Substitutions in a minibinder against FliT

The target is the flagellar protein FliT from Ectothiorhodospira haloalkaliphila.

Target sequence: MGQGVEDVLAAAAELERLARQRITWARRGEWDALVESEARRGELAARIRVDVFEGRDDLGRSLADRLTRIRDLDEELVPLLEQARDELAVELQKVQKKAAGARAYDRTSRGEKG

Starting binder sequence: MNFESDEEKLEAILSVAKAVARSEHPRFRRIAEDLLGLIPELEPYSSRISPEKRRRVLREAEEYFGPEKVEEARRRA

In silico complex, binder last:
């Protein structure tokens, strides 16, 4: 009876550890590590089942709290990824400007100037 | 980010896009789509990127995102 609960809780704990590591990788620009982690992340997420927590309200609440933290960690990752996207768009504009001579495709044109 | 070549910029774009492509978070998916869209803009400048590297990056993009998504991004560029 308790084996299913313990397996889910262990997977959730590892998923949170991975989420924190992914933020570290993003801050360091280690994008390949982020990509390689997706298979492990998916495997861990697939183990999360709430039905094994019937009659275990304290443990179910603990899981819910951890899943909320994991979601919050993913939210912290968003601005790091947006900054990387914006920096890469600027670098592309430099390439286009040098190649085209006169005109550059400015990423800010899509979001309006101003 | 510090880049020594246009090839490194292409790899970085693909790497970041792949890092977020399978997320169900809507903002991650939007970031991945924006980055994938940047890859076709580098094709007009292909003389500055080795053909081998470009083929490898495009092959990886097609494997990861599917050929239809990559082709759609190419047509919009």
């Amino acid at each position: 009876m308790g084996q299913g609960v313990e397996d889910v809780l262990a997977a959730a704990a590892e998923l949170e550890r991975l989420a924190r590591q992914r933020i570290t990788w993003a801050r360091r620009g280690e994008w390949d590590a982020l990509v390689e982690s997706e298979a492990r992340r998916g495997e861990l997420a697939a183990r999360i089942r709430v039905d094994v927590f019937e009659g275990r309200d304290d443990l179910g609440r603990s899981l819910a709290d951890r899943l909320t933290r994991i979601r919050d960690l993913d939210e912290e990752l968003v601005p790091l990824l947006e900054q990387a996207r914006d920096e890469l768009a600027v670098e592309l504009q430099k390439v286009q400007k040098k190649a085209a001579g006169a005109r550059a495709y400015d990423r800010t044109s899509r979001g309006e100037k101003g | 980010m510090n880049f020594e070549s246009d090839e490194e910029k292409l790899e970085a774009i693909l790497s970041v896009a792949k890092a977020v492509a399978r997320s169900e978070h809507p903002r991650f998916r939007r970031i991945a789509e924006d980055l994938l869209g940047l890859i076709p803009e580098l094709e007009p400048y292909s003389s500055r990127i080795s053909p081998e590297k470009r083929r490898r990056v495009l092959r990886e993009a097609e494997e990861y995102f599917g050929p239809e998504k990559v082709e759609e991004a190419r047509r919009r560029a």

All structures and effects described here come from computational prediction, and none has been measured.

Q: Round 1 puts Lys9Glu/Val16Ala into the binder's first helix. Lys9 forms a salt bridge with target Glu91 and touches target Val95, while Val16 rests on target Trp31. What happens?

A: Predicted binding is weaker, so the starting design remains the incumbent, the best so far. The variant has no reliable placement on the target. Glutamate may repel target Glu91 and alanine may cover Trp31 poorly, but their effects cannot be separated.

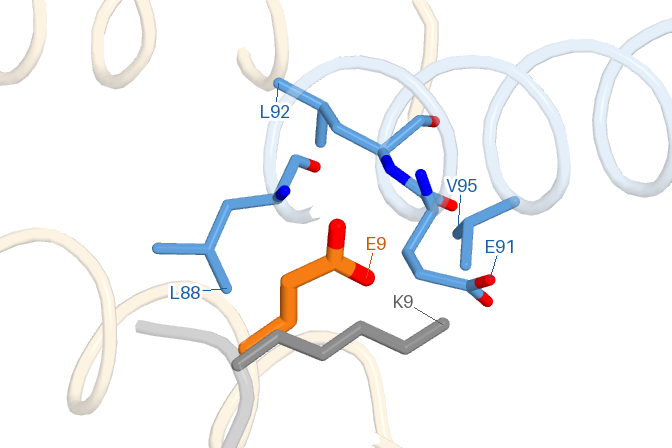
Lys9Glu near target Glu91 and Val95, with the old side chain gray, the new one orange and target residues blue. Here and below, any dashes link polar atoms that lie close in one sampled model; the text follows the consensus of the predictions, so the two can differ.

Q: Round 2 tries Ser15Trp/Val20Tyr. Binder Ser15 hydrogen-bonds to target Asp32, and Val20 lies against target Leu81. How do aromatic rings fare here?

A: The pair is computed to be unfavorable and is dropped. The binder's position becomes uncertain, so no new contacts can be assigned. Either ring could be too large for a site that held a small side chain.

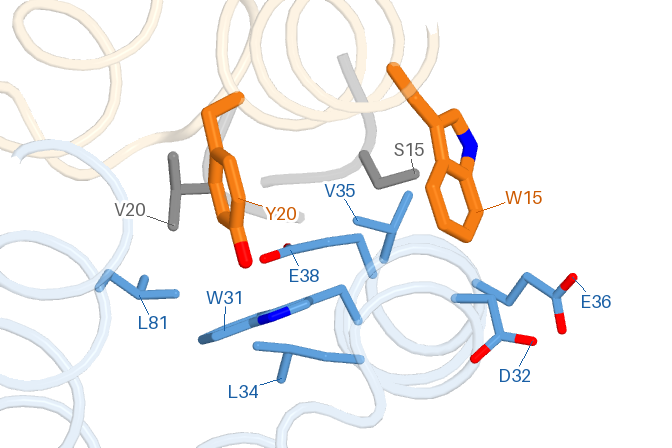
Ser15Trp/Val20Tyr with target Trp31, Asp32, Val35 and Leu81.

Q: In round 3 the substitutions are Asp6Glu/Ile31Phe. Binder Asp6 grazes target Val95, and Ile31, in the second helix, sits against target Leu81, Glu82 and Arg85. Which way does the prediction move?

A: Predicted affinity falls, and the incumbent stays. No dependable complex emerges. Crowding by the rigid phenylalanine is plausible, although the longer acid at position 6 may contribute.

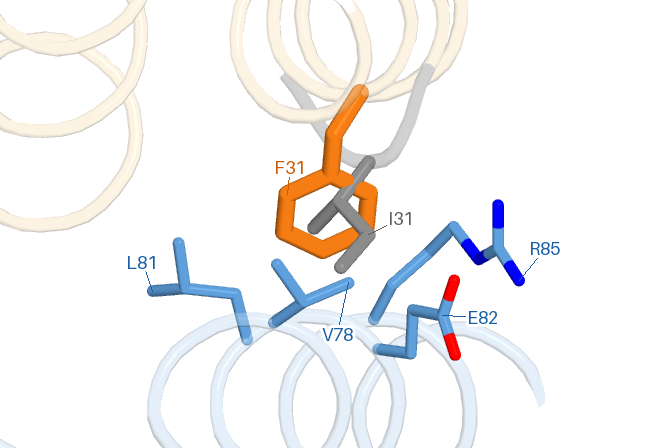
Ile31Phe among target Leu81, Glu82 and Arg85.

Q: Round 4 brings Asp34Met/Glu41Tyr. Binder Asp34 touches target Arg85 and forms a salt bridge with it, while Glu41 lies on target Leu92 and hydrogen-bonds to target Gln96. What comes of replacing both acids?

A: The variant is set aside because its predicted binding is weaker. Its docking is too uncertain to interpret. Methionine cannot supply the salt bridge, and tyrosine may not reproduce the hydrogen bond.

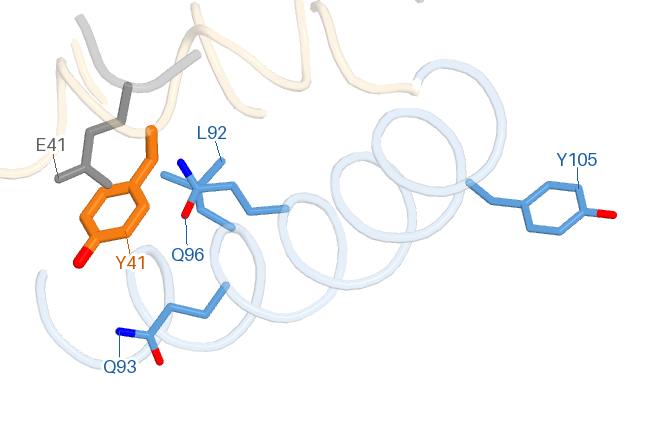
Glu41Tyr beside target Leu92 and Gln96.

Q: Round 5 makes Asp34Trp alone, replacing the binder's charged partner for target Arg85. What is the result?

A: Predicted affinity drops, no convincing arrangement is found, and Asp34 stays. Tryptophan can stack against arginine in general, but here that apparently does not make up for the lost charge pair or the extra bulk.

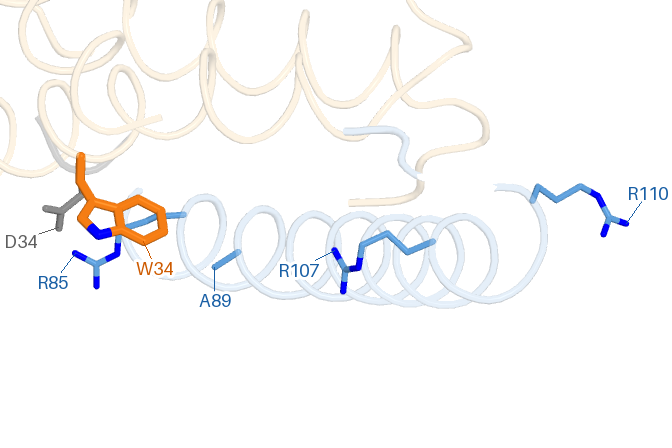
Asp34Trp with target Arg85 and Ala89.

Q: Round 6 introduces Phe28Glu/Tyr45Ala at opposite ends of the second helix. Binder Phe28 touches target Asp74, Leu77, Val78 and Leu81, and Tyr45 touches target Val95, Gln96 and Ala99. What does removing both rings do?

A: Predicted binding is stronger, and this variant becomes the incumbent. Glu28 still reaches target Val78 and Leu81, while Ala45 has no consistent partner. Elsewhere binder Leu35 gains target Leu88, Leu42 gains target Val95 and Arg48 gains target Lys98, though Glu41 stops packing against target Leu92. Smaller end residues may let the helix settle differently, but neither substitution can be credited alone.

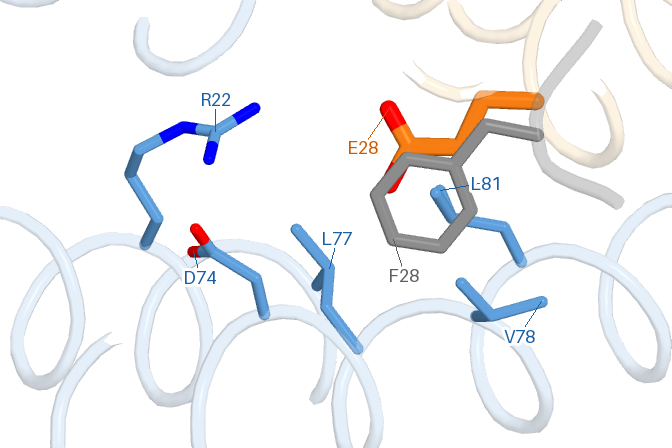
Phe28Glu with target Asp74, Leu77, Val78 and Leu81.

Q: Round 7 tests His25Asn/Leu38Met. Binder His25, in a loop, hydrogen-bonds to target Glu75 and touches it and Val78. Leu38, midway along the second helix, meets target Ala89 and Leu92. How does this pair compare?

A: Predicted affinity rises, and both substitutions are carried forward. Asn25 keeps the hydrogen bond without the packing, and Met38 adds target Leu88. Binder Arg27 gains a salt bridge with target Glu75, Glu41 returns to target Leu92, and Arg48 leaves target Lys98. Flexible methionine may fit the leucine-rich surface better, or the smaller asparagine may give Arg27 room.

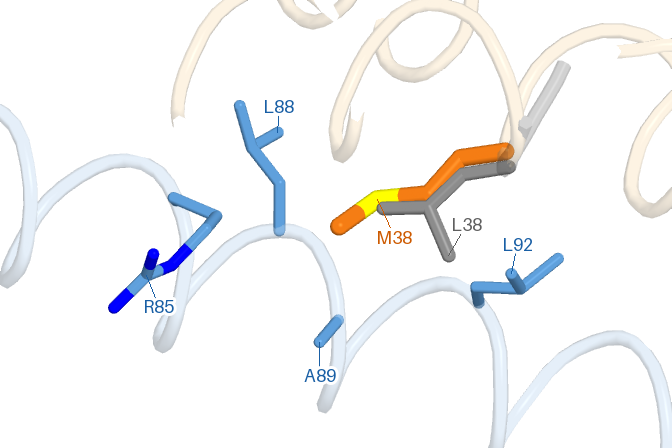
Leu38Met beside target Leu88, Ala89 and Leu92.

Q: Round 8 is Ile31Thr, at the binder position that contacts target Leu81, Glu82 and Arg85. What does a small polar residue do there?

A: It is computed to be unfavorable, so Ile31 is retained. Thr31 touches and hydrogen-bonds to target Arg85 but loses Leu81 and Glu82, and binder Arg27 loses its bridge to target Glu75. The hydrogen bond seems not to repay the lost packing. Together with round 3, this suggests a need for a medium-sized nonpolar side chain.

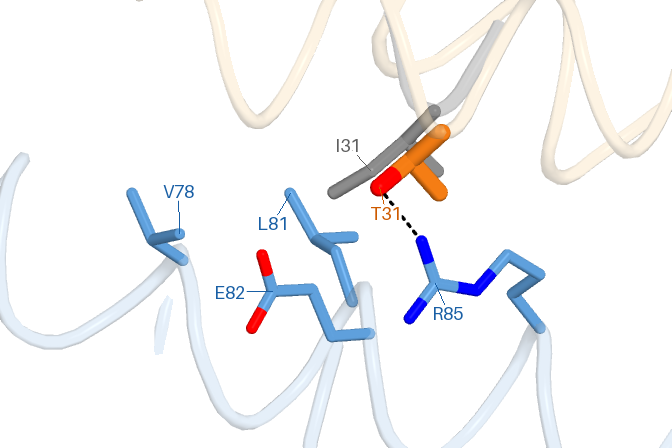
Ile31Thr among target Leu81, Glu82 and Arg85.

Q: Round 9 applies Asp34Phe to the incumbent, whose Asp34 still pairs with target Arg85. What follows?

A: Predicted binding is much weaker, and the substitution is discarded. The binder has no trustworthy position on the target. Methionine, tryptophan and phenylalanine are all larger than aspartate and uncharged, so both size and the missing salt bridge are possible causes.

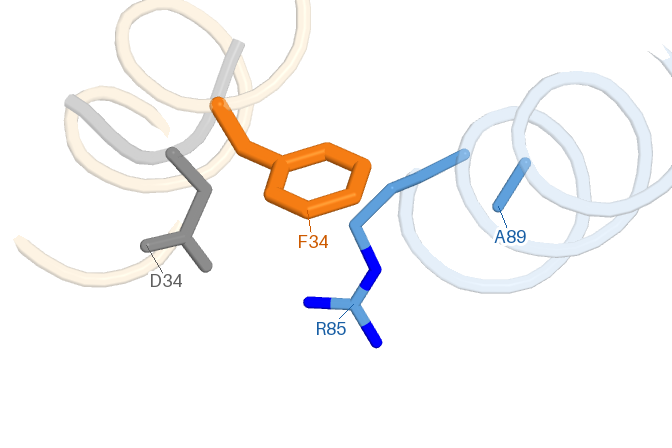
Asp34Phe near target Arg85 and Ala89.

Q: Round 10 combines Met1His/Glu28Asn. Binder Met1, at the start of the chain, lies on target Ala84 and Leu88, and Glu28 lies on target Val78 and Leu81. What is the effect?

A: The incumbent holds, as predicted affinity falls. His1 finds no lasting contact, Asn28 only brushes its partners, and the bridge from binder Arg27 to target Glu75 disappears. Both new side chains probably cover the nonpolar surface less well.

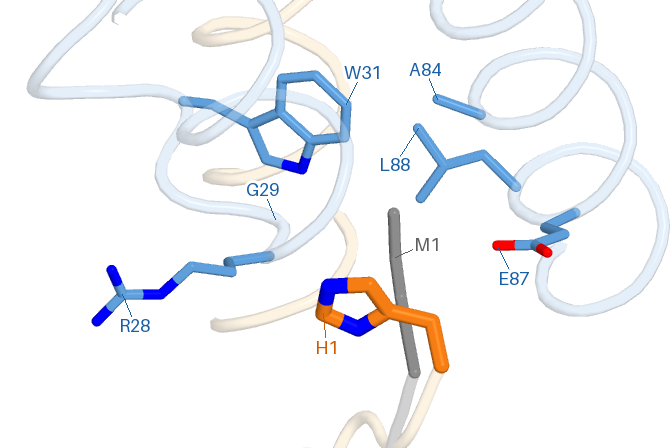
Met1His near target Trp31, Ala84 and Leu88.

Q: Round 11 makes Ser46Leu in the loop after the binder's second helix, where serine just skims target Val95. How does leucine do?

A: Predicted binding is weaker, and Ser46 stays. Leu46 makes no regular contact with the target. Binder Asp6 gains a salt bridge with target Lys98, while Met38 loses target Leu88. These distant changes hint at a shift of the binder, but leave the cause unclear.

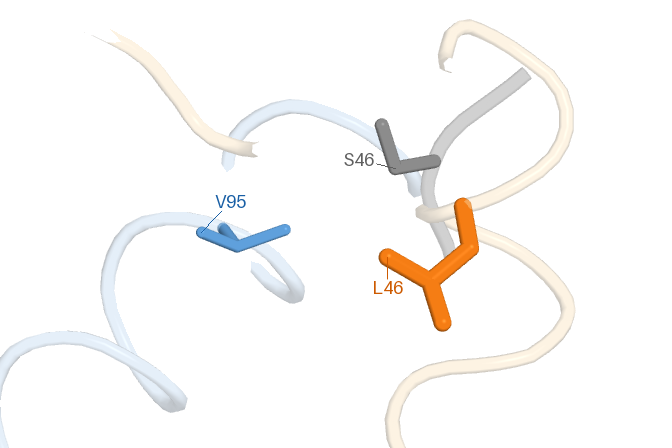
Ser46Leu with target Val95.

Q: Round 12 tries Ala12Phe in the binder's first helix, where alanine makes only faint contact with target Leu88. What does the larger side chain bring?

A: Predicted affinity falls sharply, and the incumbent is unchanged. Phe12 does pack against target Trp31 and Leu88, but binder Met1 and Leu35 both lose Leu88. The ring probably displaces neighbors that already fit, which shows how new contacts can cost more than they add.

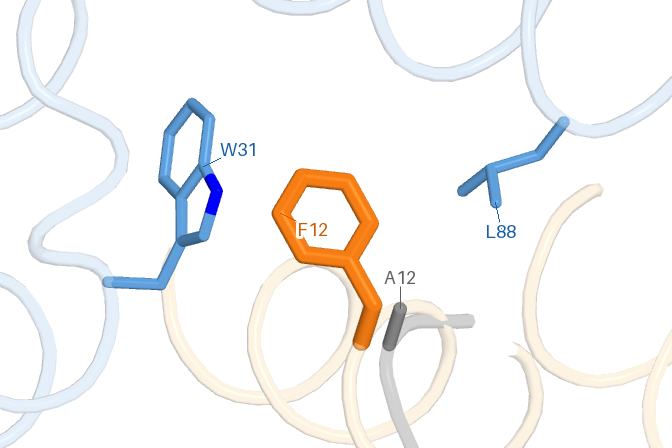
Ala12Phe beside target Trp31 and Leu88.

Q: Round 13 pairs Val16Gln/Glu28Pro. Binder Val16 now touches target Trp31 and Leu88, and Glu28 touches target Val78 and Leu81. How does this turn out?

A: The pair is computed to be strongly unfavorable and is not kept. Both positions retain their partners, and Gln16 adds target Ala84, but binder Met1 loses target Leu88 and Arg27 loses its bridge to target Glu75. A polar amide may suit this nonpolar patch poorly, and proline may strain the second helix.

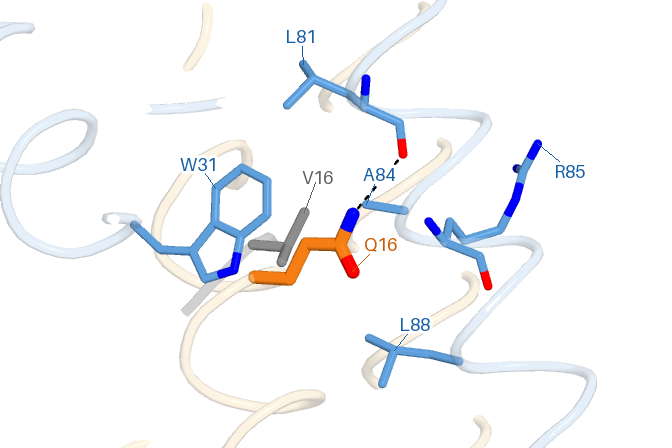
Val16Gln among target Trp31, Ala84 and Leu88.

Q: Round 14 uses Glu28Ser/Leu42Trp. Binder Glu28 contacts target Val78 and Leu81, while Leu42 contacts target Leu92 and Val95. What happens when one shrinks and the other grows?

A: Predicted binding weakens, so neither is adopted. Ser28 hardly reaches its partners, and Trp42 keeps those of leucine. Binder Asp6 and Lys9 lose target Val95, and Leu35 loses target Leu88. Tryptophan may wedge the surfaces apart, though the short serine could share the blame.

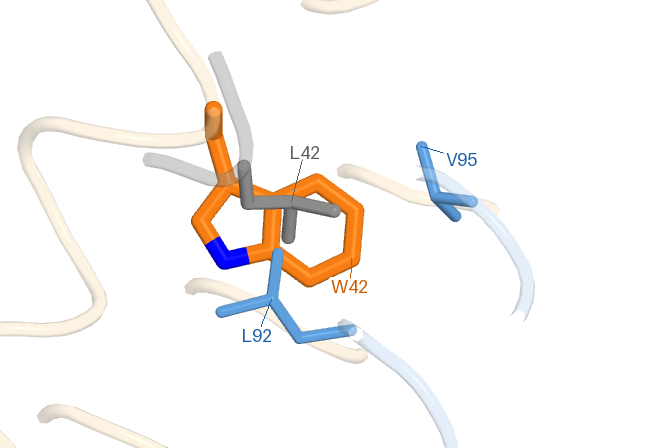
Leu42Trp against target Leu92 and Val95.

Q: Round 15 is Ala19Leu/Glu28Arg. Binder Ala19 sits against target Leu34, and Glu28 against target Val78 and Leu81. Where does the prediction go?

A: There is a large fall in predicted affinity, and the incumbent stands. The complex has no well-defined arrangement. Leucine may overfill the space beside target Leu34, or arginine may fit poorly next to binder Arg27.

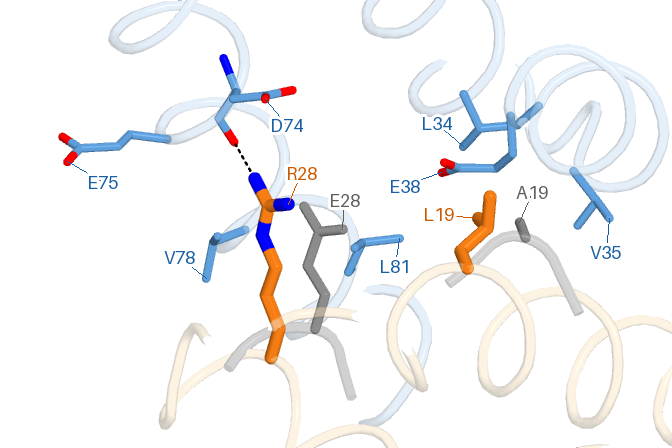
Ala19Leu/Glu28Arg with target Leu34, Asp74, Val78 and Leu81.

Q: Round 16 makes Arg27Glu/Ala45Tyr. Binder Arg27 forms salt bridges with target Glu75 and Glu82 and rests on target Val78, while Ala45 now touches target Gln96. What is the outcome?

A: These substitutions are computed to be unfavorable and are left behind. Tyr45 recovers its original contacts with target Val95, Gln96 and Ala99, but Glu27 loses the bridges and sits close to the equally negative target Glu82. Repulsion is a likely cause, so the round says little about tyrosine itself.

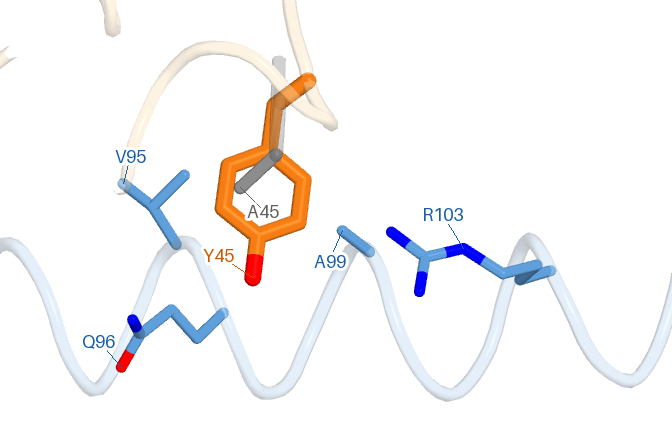
Ala45Tyr beside target Val95, Gln96 and Ala99.

Q: Round 17 introduces Pro44Ala near the end of the binder's second helix. Pro44 has no persistent contact with the target. What does alanine change?

A: Predicted binding is much stronger, making this the new incumbent. Ala44 has no persistent contact either, but neighboring Ala45 gains target Val95. Proline lacks the backbone amide hydrogen that a helix uses for hydrogen bonding, so alanine probably steadies this turn and helps position the residues that face the target.

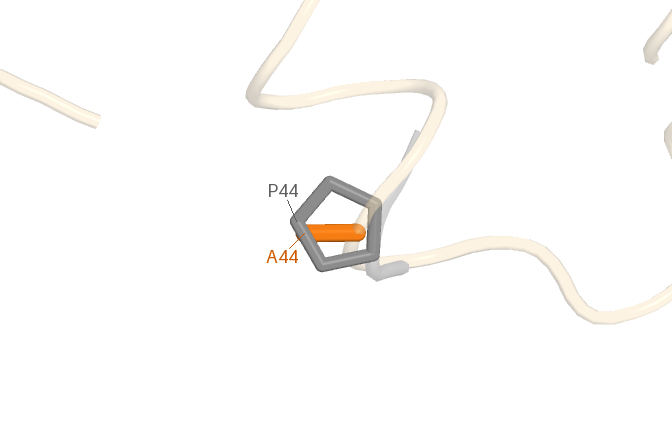
Pro44Ala, with no target residue close enough to be drawn.

Q: Round 18 tests Val16Asp. In the incumbent, binder Val16 nestles among target Trp31, Ala84 and Leu88. How does an acid fare?

A: Predicted affinity drops steeply, and Val16 is kept. Asp16 still touches target Trp31 and Leu88 but loses Ala84, and binder Lys18 loses target Val35. Holding a charge against nonpolar residues is probably costly. The earlier alanine and glutamine variants also fit a preference for valine's nonpolar bulk.

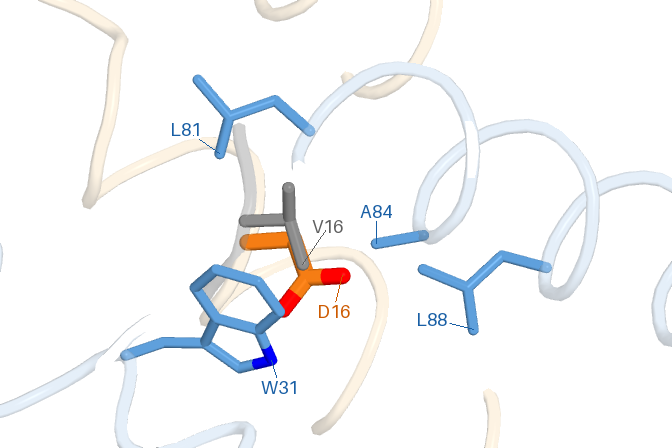
Val16Asp among target Trp31, Ala84 and Leu88.

Q: Round 19 makes Ala12Ser, at the binder position that lightly brushes target Leu88. What does the added hydroxyl do?

A: Predicted binding is essentially unchanged, and the incumbent keeps its place. Ser12 makes the same light contact. Set beside the phenylalanine result, this suggests that small size matters more here than polarity.

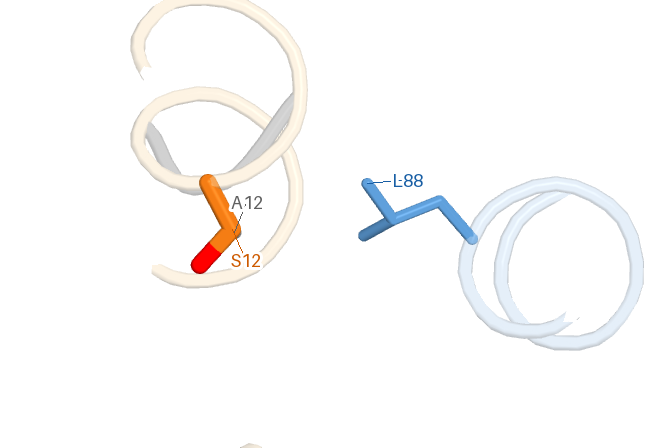
Ala12Ser next to target Leu88.

The best design overall is the one from round 17, carrying His25Asn/Phe28Glu/Leu38Met/Pro44Ala/Tyr45Ala. Its predicted binding is much stronger than that of the start, and its interface is modelled with confidence.

Final binder sequence: MNFESDEEKLEAILSVAKAVARSENPRERRIAEDLLGMIPELEAASSRISPEKRRRVLREAEEYFGPEKVEEARRRA

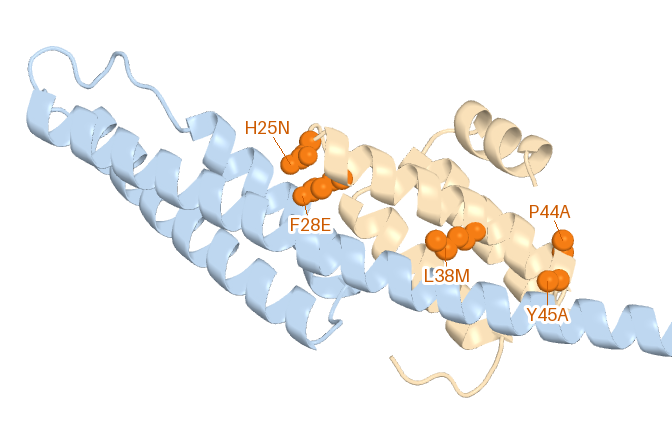
The whole final complex, with the target pale blue, the binder pale orange and side chains that differ from the start as orange spheres.

The predictions favor a binder that covers the target's nonpolar helical surface with moderately sized hydrophobic side chains. Binder Val16 meets target Trp31, Ala84 and Leu88, while Val20 and Ile31 cover target Leu81. Met1, Leu35 and Met38 gather around target Leu88, and Leu42 continues the packing to target Leu92 and Val95. The single substitutions support Val16 and Ile31 most directly.

Around this core, the predictions favor complementary polar groups: binder Asp34 opposite target Arg85, Arg27 opposite target Glu82 and Lys9 opposite target Glu91, with hydrogen bonds from Asn25 to target Glu75 and from Glu41 to target Gln96. Of these, only Asp34 is tested alone. Binder Glu28, on target Val78 and Leu81, appears in the best design, but every substitution there has a companion, so its own value is uncertain.

Finally, the predictions favor a small residue at binder position 12 and helix-friendly alanine over proline at 44. They argue against large rings at 12 or 34, an acid at 16, a small polar residue at 31, leucine at 46 and, more tentatively, charge reversals at 9 or 27.